Q: The target is a bacterial TfoX N-terminal domain-containing protein: MKPNLKNKYLEKIQGIVFDARPRLSSSSHQLEFKNCFGAVAGYLDNQIFITCGKFGLALRLPPKSLDKLFEQRGVKTLKYFKNGHIKKEYAVIPKYLLEDKIGFKKLIDKSILFAKK

The starting nanobody, numbered sequentially along its chain, is: DVQLVESGGGLVQPGGSLRLSCAASGRISSDAVFGWFRQAPGKAREFVVAINSEGKTSDAVSLEGRFTISRDNAKNTVYLQINSLRPEDTAVYYCASANEDDFDDPFRASGWDYWGQGTLVTVSS

A model of the two together, with the target as the first chain:
Amino acid sequence: MKPNLKNKYLEKIQGIVFDARPRLSSSSHQLEFKNCFGAVAGYLDNQIFITCGKFGLALRLPPKSLDKLFEQRGVKTLKYFKNGHIKKEYAVIPKYLLEDKIGFKKLIDKSILFAKK
Amino acid sequence: DVQLVESGGGLVQPGGSLRLSCAASGRISSDAVFGWFRQAPGKAREFVVAINSEGKTSDAVSLEGRFTISRDNAKNTVYLQINSLRPEDTAVYYCASANEDDFDDPFRASGWDYWGQGTLVTVSS
């Protein structure tokens, strides 16, 4: 078997998505991961819902979900670089929330639903 | 508000190289993102490569690194270096720009705010 190209953000984002939604890559949905200015973004049916980079892991979410999330400790706005602009519609998810399997599955489901609109 | 003018297209032989230029003028934001798309006859406009205000790039994996974008902020000019040209690279090449503030998806043409008129690259068979 030939070795695959290695990309740490690609491996991380794919692992996170698979652990939360193992059947998302079924033939009824077009799941893709693409390089976006050094980060890796996940697309479902050509709509971005998740991104991973130096900033950590971020979800694209509707405003009401973002408002609630920003009340929780360690949730941050997304900047692709240290002095970059805040990317609206995104929240960077701290490690303890990523490790909350039930809670994170609910968040990623909201992200997927938001991307389909 | 922003005008983009491409140049440098022409007829080239397979295996050759070509450098396209895109001169930007008007109200150009310091955080502007620039990109190149191409459109072959009878096909949809296709993402090639993009560069943000910090020089980070995004490129189409299918193009195998043959396309390199760069920018010269002092001249408000963006370049596309195309190497190892193939007949399937024949297309009209378009320069595009967008403000970085709300820009998160370089791969879709609908997310880009300003477009040039295009420059034709023809690779002889």
């Amino acid at each position: 078997m030939k070795p695959n190209l290695k990309n740490k953000y690609l491996e991380k984002i794919q692992g996170i998505v698979f652990d939360a939604r193992p059947r998302l890559s079924s033939s009824s949905h077009q799941l893709e991961f693409k390089n976006c200015f050094g980060a890796v973004a996940g697309y479902l049916d050509n709509q971005i819902f998740i991104t991973c980079g130096k900033f950590g892991l971020a979800l694209r979410l509707p405003p009401k979900s973002l408002d609630k999330l920003f009340e929780q400790r360690g949730v941050k706005t997304l900047k692709y670089f240290k002095n970059g602009h805040i990317k609206k519609e995104y929240a960077v998810i701290p490690k303890y929330l990523l490790e909350d399997k039930i809670g994170f599955k609910k968040l990623i489901d909201k992200s997927i639903l938001f991307a389909k609109k | 508000d922003v005008q983009l003018v491409e140049s440098g297209g022409g007829l080239v032989q397979p295996g050759g190289s070509l450098r396209l230029s895109c001169a930007a003028s008007g109200r150009i934001s310091s955080d502007a993102v620039f990109g190149w798309f191409r459109q072959a006859p009878g096909k949809a406009r296709e993402f090639v490569v993009a560069i943000n205000s910090e020089g980070k790039t995004s490129d189409a994996v299918s193009l195998e690194g043959r396309f390199t974008i760069s920018r010269d902020n002092a001249k408000n000019t963006v370049y596309l270096q195309i190497n190892s040209l193939r007949p399937e690279d024949t297309a009209v090449y378009y320069c595009a720009s967008a403000n970085e503030d709300d820009f998160d998806d370089p791969f879709r043409a609908s997310g880009w705010d300003y477009w040039g008129q295009g420059t034709l690259v023809t690779v002889s068979s």

A: All structures and binding outcomes here are computed predictions, not measurements.

Q: Does replacing the binder's Asn52 with Phe improve predicted binding?

A: No, it is a large regression. Asn52, in CDR2, rests against the target's Phe37 and Phe81, and the mutant has no reliably modelled pose. Another ring might seem suited to those neighbours, but probably lacks room.

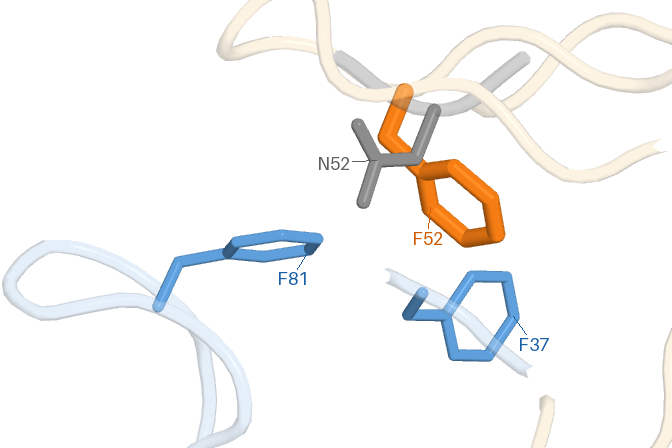
Asn52 to Phe, with the old side chain gray, the new one orange, and target residues Phe37 and Phe81 blue. These views use one predicted model apiece and draw its polar contacts as dashes; the description keeps to bonds found in a majority of the models.

Q: What's the binding verdict on Ser58 to Pro?

A: Unfavorable: much weaker predicted binding. This CDR2 serine touches target Phe37 and hydrogen-bonds to the backbone of target Asn35. Proline lacks the hydroxyl and constrains the backbone, either of which could explain why no convincing complex emerges.

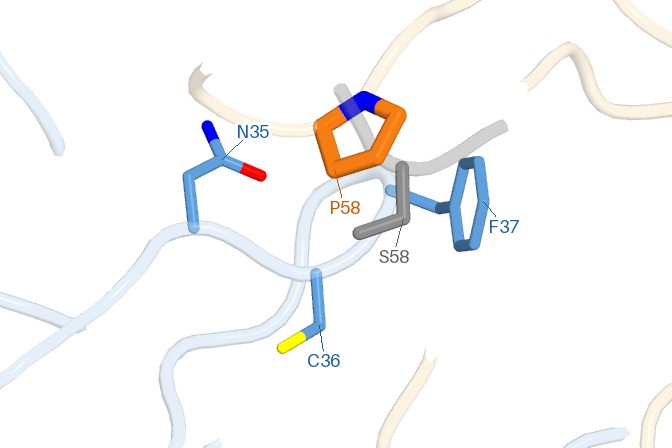
Ser58 to Pro, with target Asn35, Cys36 and Phe37.

Q: Is binding tighter, looser or the same with Pro106 to Leu?

A: Much tighter, as modelled, so this mutant becomes the template for further replacements. Both side chains, in CDR3, contact target Cys36 and Phe37, but the pose shifts. Binder Glu100 trades a backbone hydrogen bond to target Lys87 for a salt bridge, and binder Asp101 reaches Phe37, while some CDR1 and CDR2 packing is lost. Leucine may fit this hydrophobic patch better or free the loop to resettle.

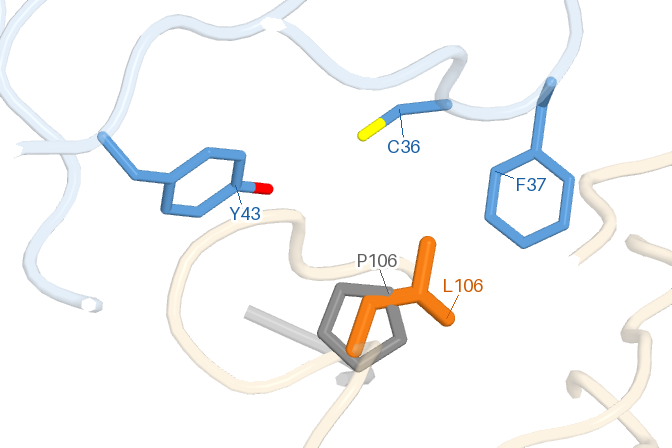
Pro106 to Leu, with target Cys36, Phe37 and Tyr43.

Q: Is Phe107 to Leu an improvement?

A: No, predicted binding falls sharply. The CDR3 ring lies against target Lys34, Cys36 and Tyr43, and leucine exchanges Cys36 for target Asn46. New binder contacts form at Asp59 and Ala60, but others to target Phe81 and His85 disappear. The broad ring seems to seat the binder better.

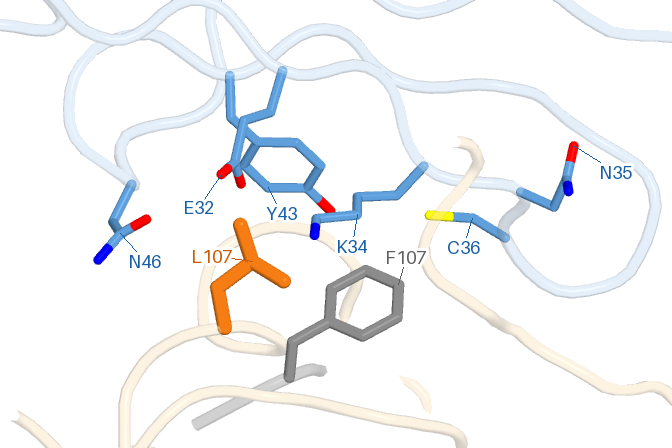
Phe107 to Leu, with target Lys34, Cys36, Tyr43 and Asn46.

Q: What's the verdict on Asp101 to Ile?

A: Favorable: stronger predicted binding, and Ile101 joins the template. The CDR3 aspartate lies against target Phe37 and Phe81, its backbone hydrogen-bonded to target Lys87. Isoleucine only grazes target Phe37 and Tyr80. Although several contacts vanish, binder Asp102 gains a salt bridge to Lys87, and binder Phe103 a backbone hydrogen bond to Tyr80. Removing a charge from aromatic surroundings may be what helps.

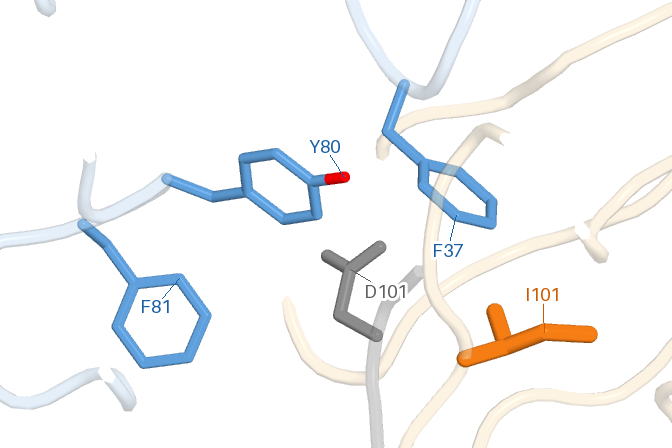
Asp101 to Ile, with target Phe37, Tyr80 and Phe81.

Q: Ala50 to Glu with Phe103 to Ile: tighter, looser or the same?

A: Far looser in the prediction, with no dependable pose. Ala50, in CDR2, touches target Phe37. Phe103, in CDR3, nestles among target Cys36, Ala39, Phe55 and Tyr80. Burying a charge or losing the ring could each be costly, but their effects cannot be separated here.

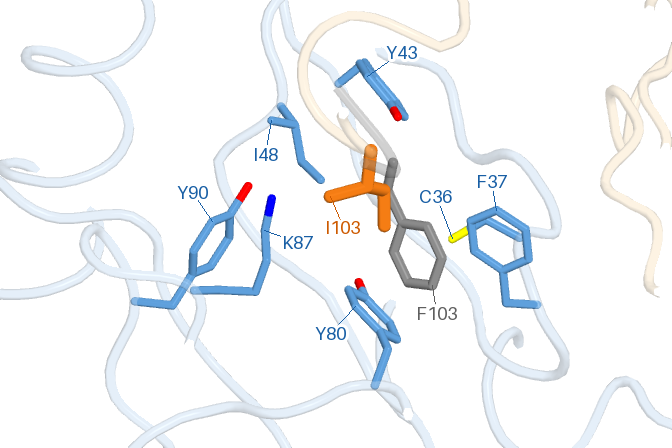
Phe103 to Ile, with target Cys36, Phe37, Tyr43 and Tyr80.

Q: Does Asn52 to Leu with Phe103 to Tyr improve binding?

A: No, a large regression is predicted, and the binder's placement becomes uncertain. Leucine removes a polar amide beside target Phe37, while tyrosine brings a hydroxyl into the largely hydrophobic pocket around binder Phe103. Either or both could be responsible.

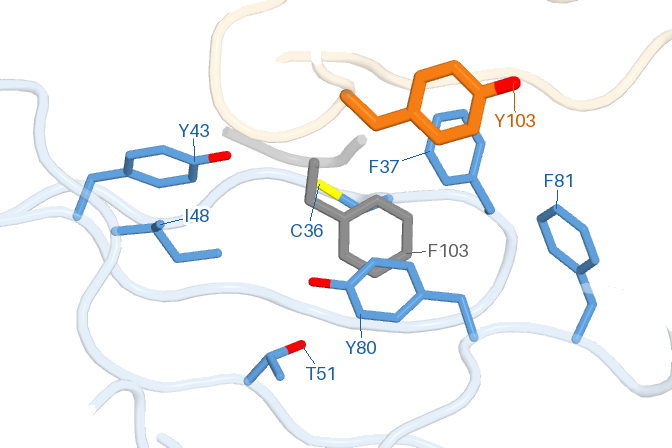
Phe103 to Tyr, with target Cys36, Phe37, Tyr43 and Tyr80.

Q: What's the verdict on Glu100 to Asn with Asp104 to Gly?

A: Favorable: much stronger predicted binding, and both CDR3 replacements enter the template. Asn100 stays against target His85 and hydrogen-bonds to target Lys87 in place of the salt bridge. Asp104 leans on target Ile48, which glycine merely brushes. Binder Asp102 loses its own salt bridge but engages target Tyr90, and the backbone of binder Ile101 bonds to Lys87. Less charge or more flexibility may help the loop settle, though neither replacement can be credited alone.

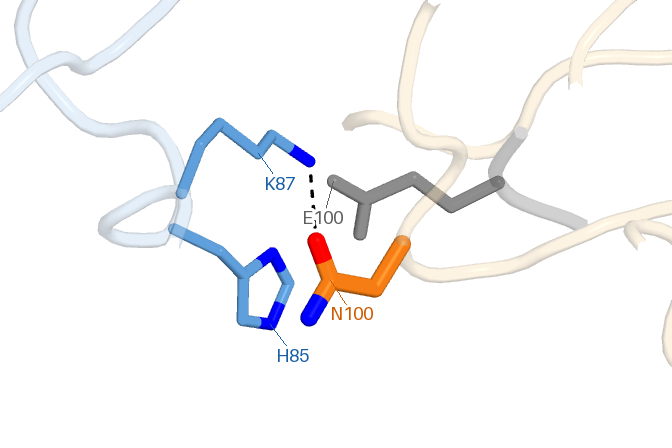
Glu100 to Asn, with target His85 and Lys87.

Q: On this template, is Asn52 to Phe tighter, looser or the same?

A: Far looser, by prediction. Asn52 sits against target Phe37 and Phe81 here too, and phenylalanine again yields no trustworthy pose. The altered CDR3 apparently makes no extra room.

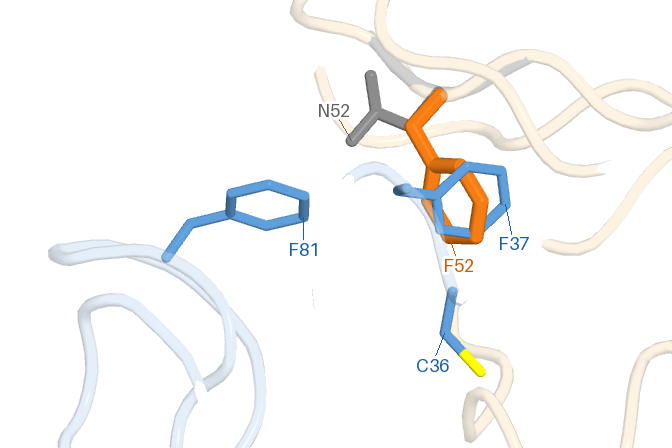
Asn52 to Phe, laid onto the template's pose, with target Cys36, Phe37 and Phe81.

Q: Does Asn99 to His improve binding?

A: No, predicted binding is neither better nor worse, so Asn99 stays. Either CDR3 residue only skims target His85, suggesting a peripheral position.

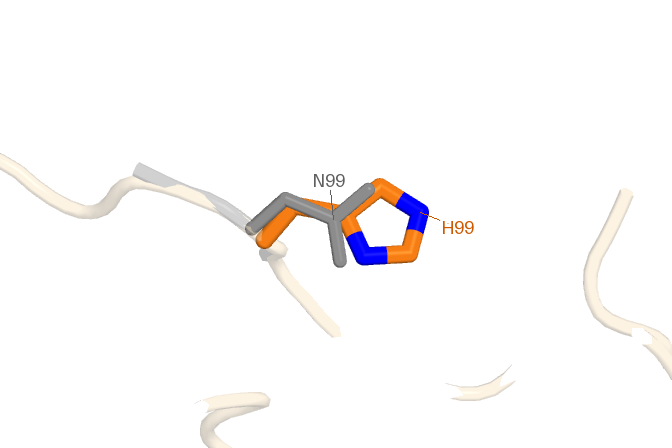
Asn99 to His, with no target residue close enough to draw.

Q: What's the verdict on Lys56 to Asn?

A: Indifferent: no real change is predicted, and Lys56 stays. Both residues contact target Phe37 from CDR2, so lysine's charge and length appear dispensable.

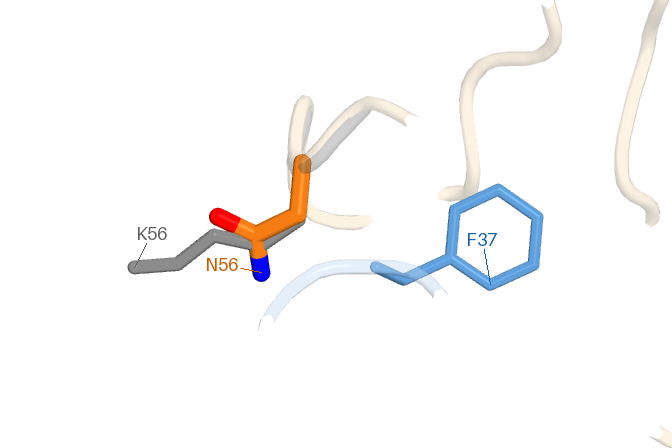
Lys56 to Asn, with target Phe37.

Q: Asp31 to Ser with Asn100 to Thr: tighter, looser or the same?

A: About the same, as modelled, and neither is kept. In CDR1, serine loses aspartate's contact with target Phe81 and hydrogen bond to target His85. Threonine preserves asparagine's contacts with target His85 and Lys87, and binder Arg108 gains a hydrogen bond to target Gln47. The CDR1 losses may be minor or offset.

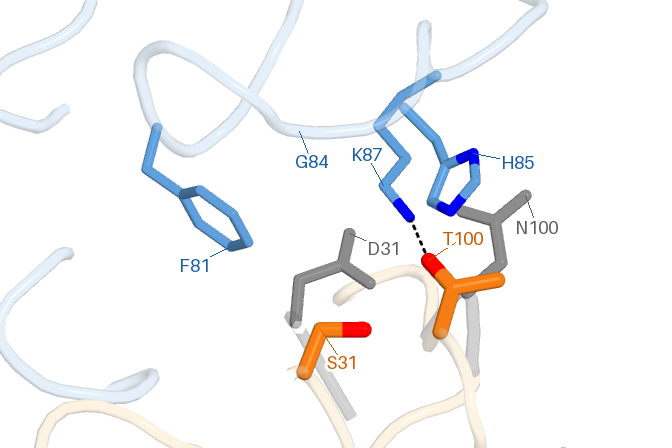
Asp31 to Ser and Asn100 to Thr, with target Phe81, Gly84, His85 and Lys87.

Q: Is Arg108 to Gly an improvement?

A: No, expected binding hardly moves, and Arg108 stays. Glycine gives up this CDR3 arginine's hydrogen bond to the backbone of target Asn46, which apparently contributes little.

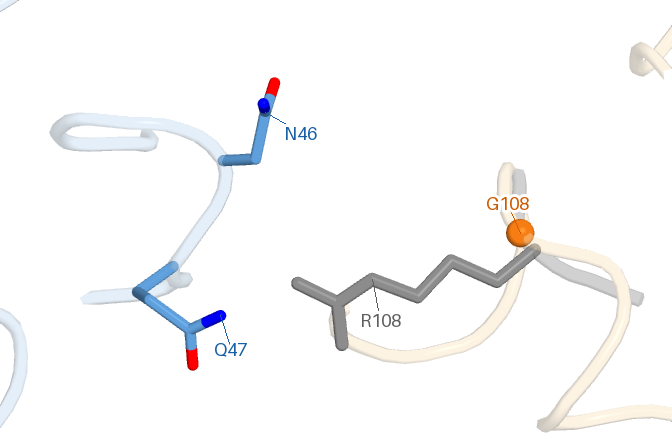
Arg108 to Gly, with target Asn46 and Gln47.

Q: What's the verdict on Ala50 to Trp?

A: Unfavorable: much weaker predicted binding, without a credible pose. Alanine's methyl group sits against target Phe37, where tryptophan's double ring probably cannot fit.

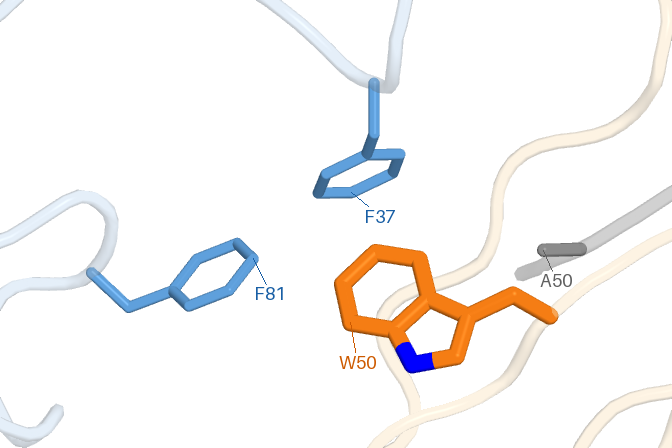
Ala50 to Trp, with target Phe37 and Phe81.

Q: Glu54 to Asp with Asn99 to Val: tighter, looser or the same?

A: Much the same in the prediction, so the template stands. Glu54, in CDR2, grazes target Phe81, and Asn99 grazes target His85. Neither replacement holds a lasting contact, though binder Asn100 gains a backbone hydrogen bond to target Lys87. Both positions appear marginal.

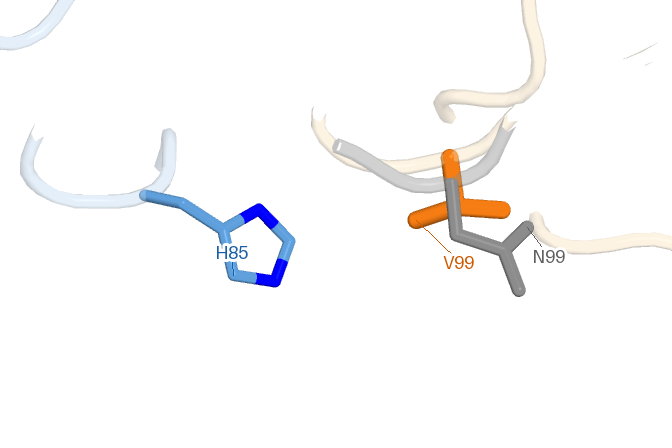
Asn99 to Val, with target His85.

Q: Which design is best overall?

A: The one carrying Glu100 to Asn, Asp101 to Ile, Asp104 to Gly and Pro106 to Leu. It has a confidently modelled interface and much better predicted binding than the start: DVQLVESGGGLVQPGGSLRLSCAASGRISSDAVFGWFRQAPGKAREFVVAINSEGKTSDAVSLEGRFTISRDNAKNTVYLQINSLRPEDTAVYYCASANNIDFGDLFRASGWDYWGQGTLVTVSS

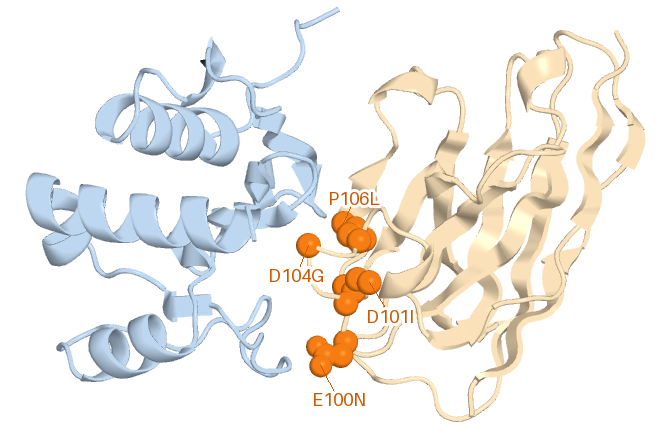
The final complex, with the target pale blue, the binder pale orange, and side chains that differ from the start as orange spheres.

Q: What does this target want from a binder?

A: The predictions favor surrounding target Phe37 with the binder's compact Val33, Ala50, Asn52 and Ser58 and its hydrophobic Phe103 and Leu106, with an aromatic Phe107 against target Lys34, Cys36 and Tyr43. They also favor a less acidic CDR3, with a neutral polar residue at 100 facing target His85 and Lys87, isoleucine at 101, glycine at 104, and Asp102 retained against target Tyr90.

Binder positions 54, 56, 99 and 108 appear tolerant. The predictions argue against large rings at 50 or 52, proline at 58 and leucine at 107. Replacing Phe103 also looks risky, though that evidence comes only from paired replacements.